Designing a nanobody against an SCP2 domain-containing protein

The nanobody covers a mostly helical surface of its target, an SCP2 domain-containing protein. Helices from both ends of the target chain form this patch, together with a strand and nearby loops.

Target sequence: MAIFNSADHLYSILHLVFEEVRAVPEQIETFTHSNLVIRIRTLEPEAEILLDGRQPPLEVFYGERPGKANLEITLPANLLHAIWLGEERASNAFFSGKIKTKGNFTKAMQLMDLFRECERVYPQIAAKQNLV

Starting nanobody: QVQLVESGGGLVRTGGSLRLSCAASGSKFGSFIFKWYRQAPGLQREWIATILSPGSSDYASSVEGRFTGSRENEETVYLYLNNLEPEDTAVYYCEVFAVREQRSYWGQGTQVTVSS

A model of the two together, with the target as the first chain:
């Protein structure tokens, strides 16, 4: 069953996550000084966010947005949920083909600190929002 | 332009109950996070509840167990106020945060008065 009821539900949860992540900017400096723009698309529900790593503070845009990104990642929303709960390794998902990519995949290393911070804050948010 | 309408305030006796509602209108919204606040005369505005989705609410310790939030749909939430005490007398405000706009909107407030 889908963990997220709609794209709008997902955007609301993601907003809570990135607000907490943004509150400790030193932990994500690798990304916010990377000069990368990364698009993440989900399935079930279909949703889209753009992560702007060109300067602090971290900016995240929710909803379809035109333009190119240095890396585009597509994955099921339930997989993103599992990764941020620590139930699935992001590396395993990338190398097993569960995550589709477009662009320079080696740039995904720049996303790792950001995702680690998401893993740190997400379980408590998910529990409060009845997603677990 | 987003408009918020709070309603349901009034005068009740100690131990009474009220249901507040907050309805957002406007065609530019995507994702909404609703929050409830209150402000008694001479005091700072106090956060009391956040309502994200059906069954997904967070409360200030001062009201937990007595107040219950629910979400009827994407644009309307309720706050059930139970076992009211005189200290709950305040103007109650609804805030909606439109995630895709990254912007908050506020209602005019609705008065709740709890008599002895």

Every structure here is computed rather than measured, as is every gain, loss or unchanged result. Numbering runs sequentially along each chain and follows no antibody scheme. Target residues are labelled as such, and all others are the nanobody's. The working design is the best so far, and only an improvement replaces it.

1. Problem: What do S56Y in CDR2 and V99F in CDR3 do to the starting design? Solution: They are predicted to weaken binding. S56 originally hydrogen-bonds to target Q129, and V99 rests against target Y11, H15 and Y62. The mutant cannot be placed reliably; either new ring may be too bulky.

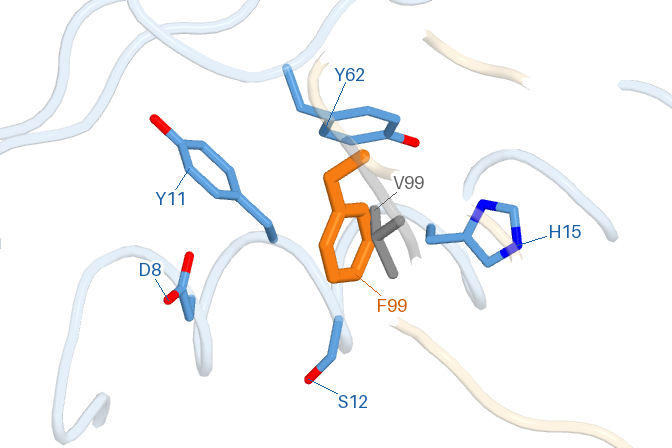
V99F, with the old side chain gray, the new one orange, and target D8, Y11, S12, H15 and Y62 blue. Throughout, dashed lines are the polar contacts of just the one model drawn; some don't hold up in repeat predictions, and the text doesn't count them.

2. Problem: How does the design fare with F32V in CDR1 and S53F in CDR2? Solution: It ranks about the same. Before and after, position 32 only grazes target S12 and position 53 target H9, which may explain the tolerance.

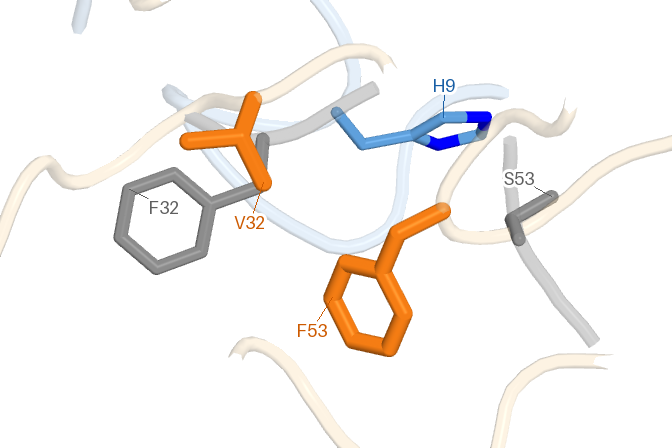
S53F and F32V with target H9.

3. Problem: What follows from I33L in CDR1 with V99A and R100Y in CDR3? Solution: The design ranks lower. Beforehand, I33 lies against target S12 and H15, while V99 and R100 both cover target Y11 and Y62. No dependable arrangement emerges afterwards, so a poorer fit to these rings is only a possibility.

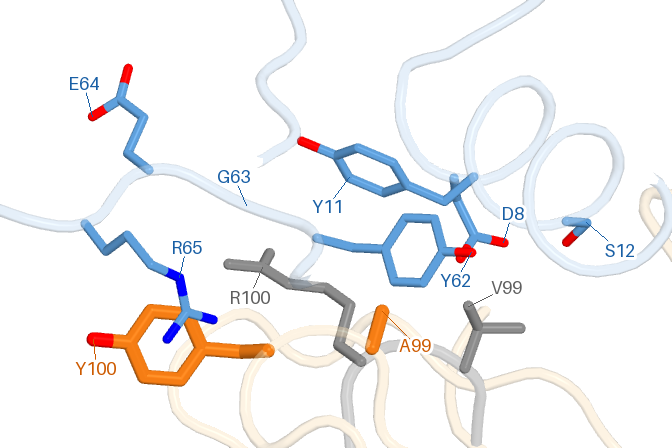
R100Y and V99A with target residues including Y11, S12 and Y62.

4. Problem: What happens with G30K, S57R and V99Y, one in each CDR? Solution: A weaker binder is expected. G30 and S57 originally just brush target D8 and K128, respectively, and the mutant's placement is uncertain. A second setback with a ring at 99 suggests limited room, though neither trial isolates it.

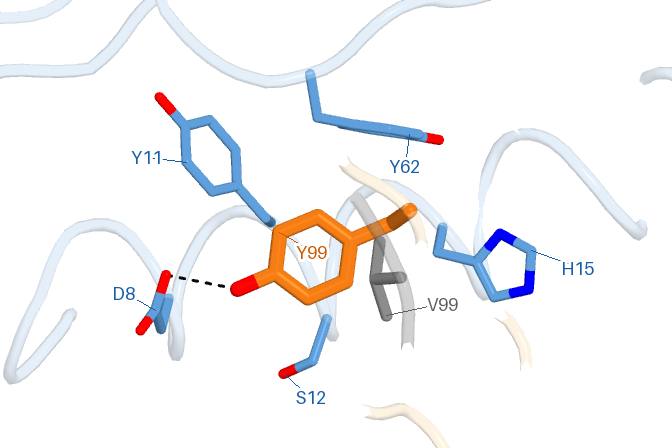
V99Y with target D8, Y11, S12, H15 and Y62.

5. Problem: What is the effect of I33V in CDR1 and S56T in CDR2? Solution: Predicted binding is essentially unchanged. The shorter valine keeps target H15 but loses target S12, while T56 gives up the hydrogen bond and packing with target Q129 and skims target K128. The lost contacts seem dispensable here.

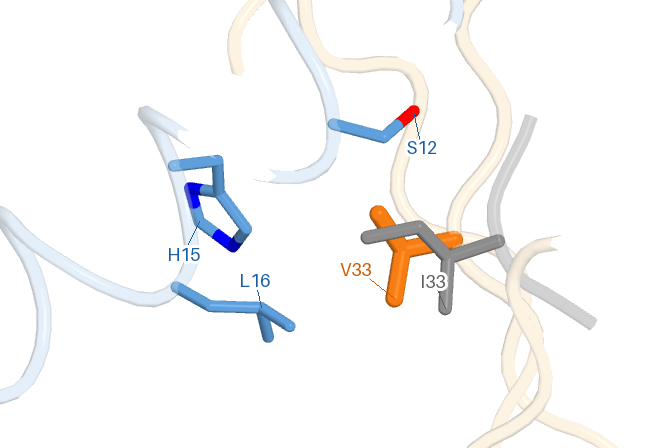
I33V with target S12, H15 and L16.

6. Problem: What does F29S in CDR1 do alone? Solution: The ranking holds level, so the starting sequence remains the working design. Phenylalanine has no lasting target contact, and the small, polar serine scarcely reaches target D8.

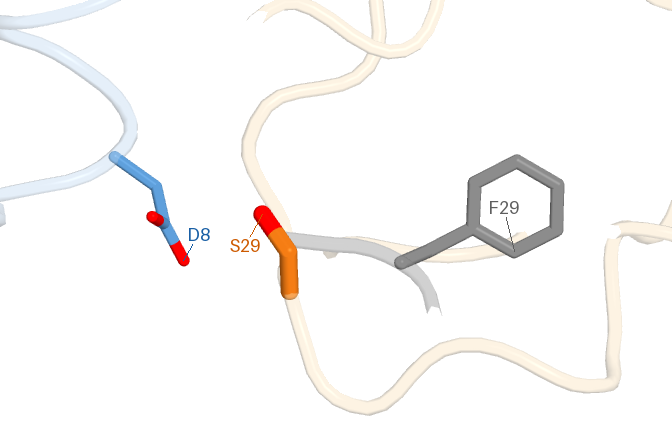
F29S with target D8.

7. Problem: How does S31A in CDR1 fare? Solution: It is predicted to strengthen binding and joins the working design. Serine hydrogen-bonds to the side chain and backbone of target D8, whereas alanine keeps only the packing. Those bonds may not repay the cost of stripping water from the hydroxyl.

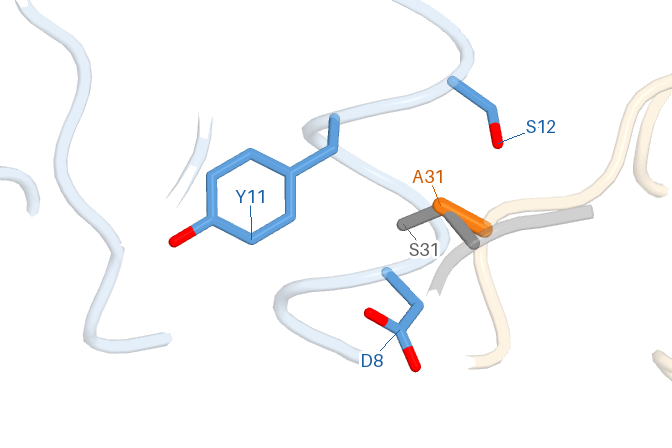
S31A with target D8, Y11 and S12.

8. Problem: What comes of F32L in CDR1 with S57A in CDR2? Solution: The modelled interface improves, and both mutations are kept. Neither position holds a steady target contact before or after. Elsewhere, I33 gains packing against target S12, and framework E74 no longer sits near the like-charged target D8, so the benefit may be indirect.

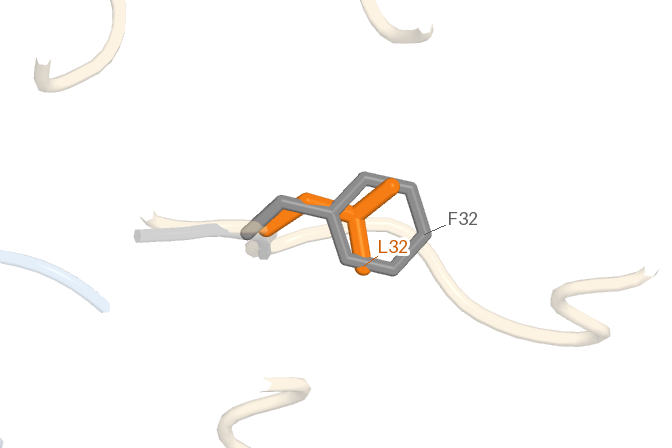
F32L, with no target residue close enough to draw.

9. Problem: What do L32N in CDR1 and T50Y in CDR2 do together? Solution: The design ranks far lower. Position 32 stays off the target, while the longer Y50 just reaches target L16 and Q129. R100 trades its hold on target Y62 for a salt bridge with target D8, and I33 loses target S12. This trial alone cannot assign blame.

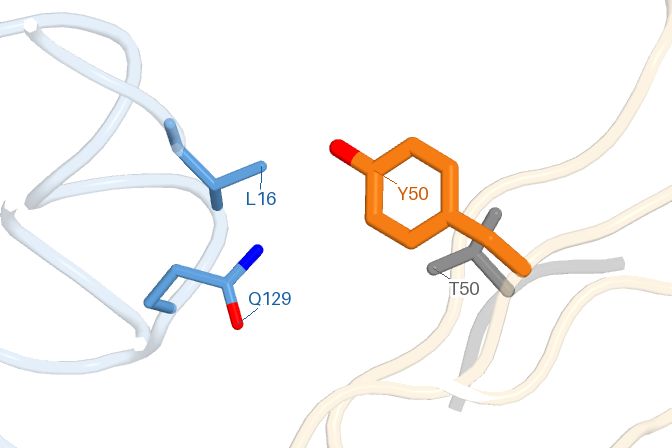
T50Y with target L16 and Q129.

10. Problem: What does L32N do by itself? Solution: It is predicted to weaken binding greatly, enough to account for the previous result. Neither side chain steadily contacts the target, though P54 loses its packing against target H9. Leucine may support the loop's shape in a way polar asparagine cannot.

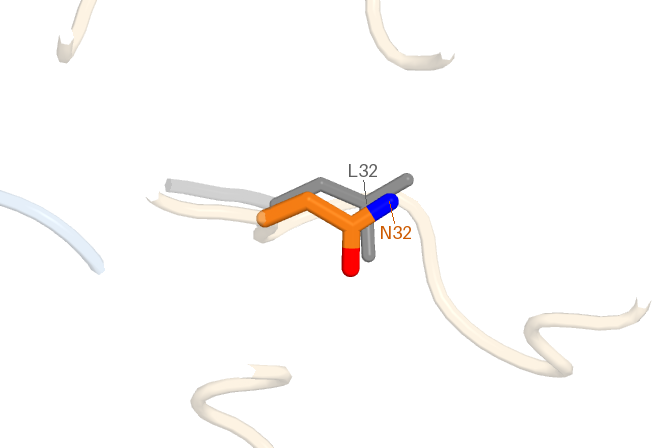
L32N, with no target residue near enough to show.

11. Problem: How do T50Y, S56T and D58T, all in CDR2, affect the design? Solution: A stronger binder is expected, and all three carry forward. Y50 packs against target L16, which threonine did not reach. T56 still leans on target Q129, now hydrogen-bonding through its backbone, and position 58 remains marginal near target K128. Covering the hydrophobic leucine plausibly helps, but no mutation is isolated.

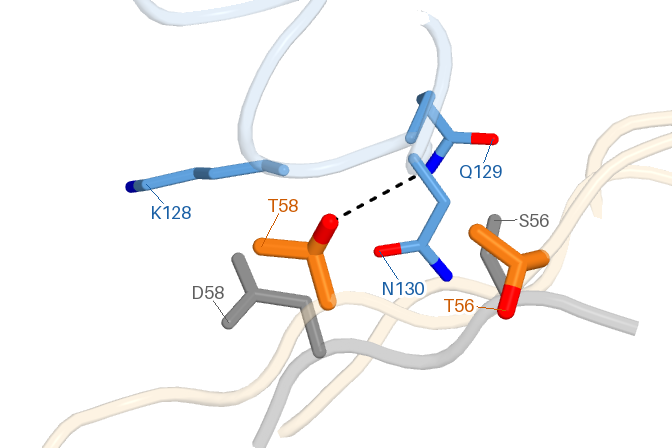
S56T and D58T with target K128, Q129 and N130.

12. Problem: What results from A31Y in CDR1 with L52Y and S53F in CDR2? Solution: The modelled interface deteriorates sharply. In the working design, A31 meets target D8, L52 nestles among target S12, L16 and Q129, and S53 grazes target S12. The mutant has no trustworthy placement. Since S53F was tolerated in trial 2, crowding at 31 or 52 seems likelier.

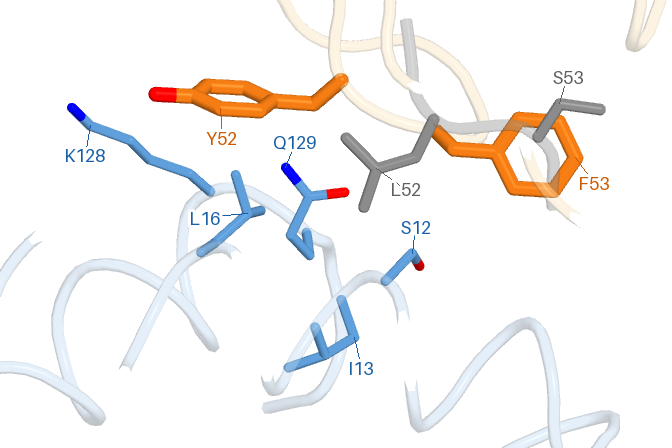
L52Y and S53F with target S12, I13, L16, K128 and Q129.

13. Problem: What does T58G in CDR2 do? Solution: A much weaker binder is expected. T58 only brushes target K128 and Q129, too little to explain the drop, and the mutant's position is unresolved. Glycine may make this segment too flexible.

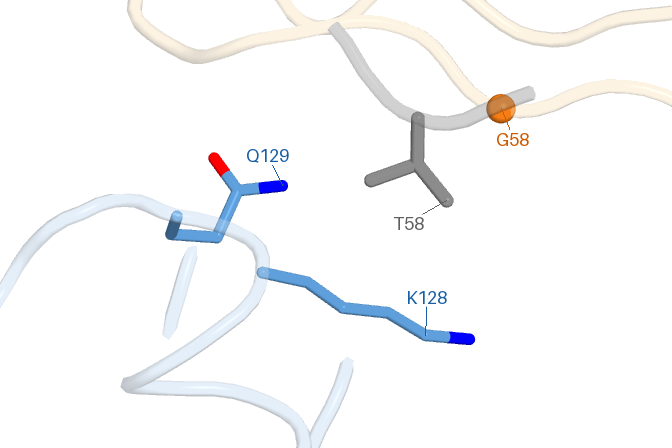
T58G with target K128 and Q129.

14. Problem: How does L32N fare alongside F97L and R103V in CDR3? Solution: The design ranks lower. Position 32 still skims target S12, position 97 still packs against target H15, and position 103 stays clear. Q102 even gains a hydrogen bond to the backbone of target V60. Contacts do not explain the loss, but trial 10 points to L32N.

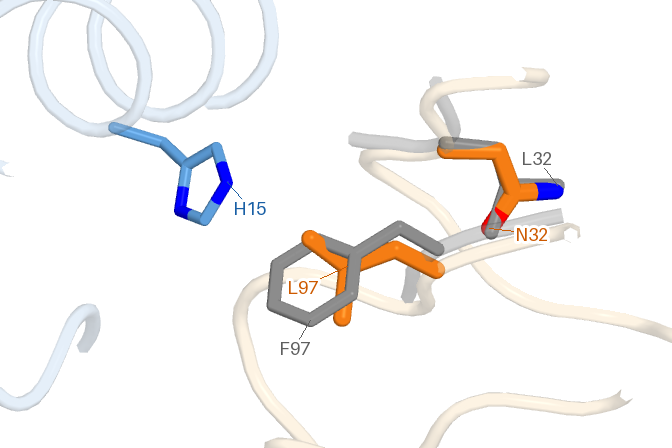
F97L and L32N with target H15.

15. Problem: What if L32N and F97L come with Q102N in CDR3? Solution: This set is predicted to weaken binding severely. L97 retains target H15, but the shorter N102 leaves target Y62 and hardly reaches target E59. R100 also stops packing against that tyrosine and pairs with target D8. Uncovering the ring may add to the cost of L32N.

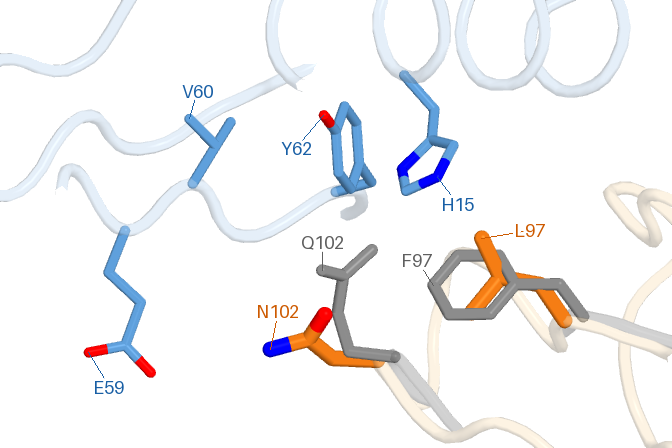
Q102N and F97L with target H15, E59, V60 and Y62.

16. Problem: What does F29S do in the current working design? Solution: It ranks lower. Neither residue has a stable target contact, yet R100 again swaps packing against target Y62 for a salt bridge with target D8. The same mutation was neutral in trial 6, so its effect appears to depend on the surrounding sequence.

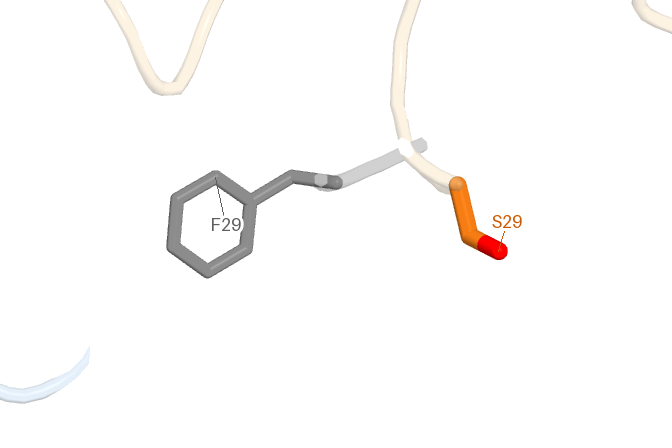
F29S, with no target residue within drawing distance.

The best design comes from trial 11 and carries S31A, F32L, T50Y, S56T, S57A and D58T. It ranks far above the start, and its interface is predicted with confidence.

Final sequence: QVQLVESGGGLVRTGGSLRLSCAASGSKFGALIFKWYRQAPGLQREWIAYILSPGTATYASSVEGRFTGSRENEETVYLYLNNLEPEDTAVYYCEVFAVREQRSYWGQGTQVTVSS

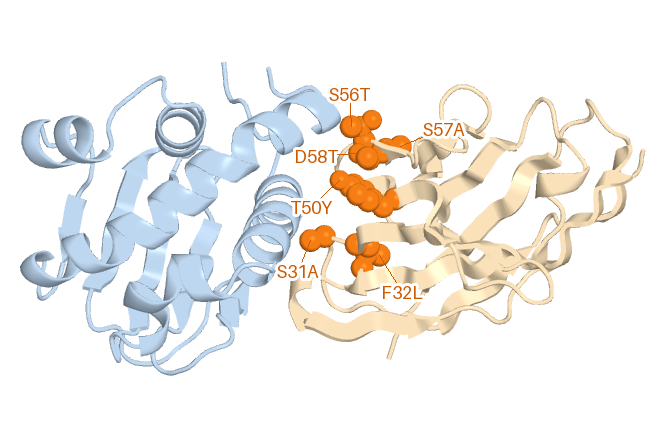
The whole final complex, with the target pale blue, the nanobody pale orange and side chains that differ from the start as orange spheres.

The predictions favor mostly nonpolar packing along the target's N-terminal helix: small A31 on target D8, P54 on target D8 and H9, hydrophobic I33 and F97 on target H15, and aromatic Y50 with aliphatic L52 on target L16. L52 and T56 also meet target Q129. In CDR3, they favor compact V99 among target Y11, H15 and Y62, with the long side chains of R100 and Q102 covering target Y62.

Away from the main contacts, the predictions favor keeping F29, L32 and T58, and avoiding asparagine at 32 or glycine at 58. Aromatic rings at 31, 52 and 99 look unfavorable, though they were tried only in combinations. Every variant in which R100 abandons target Y62 for a salt bridge with target D8 ranks lower, which argues for keeping that tyrosine covered.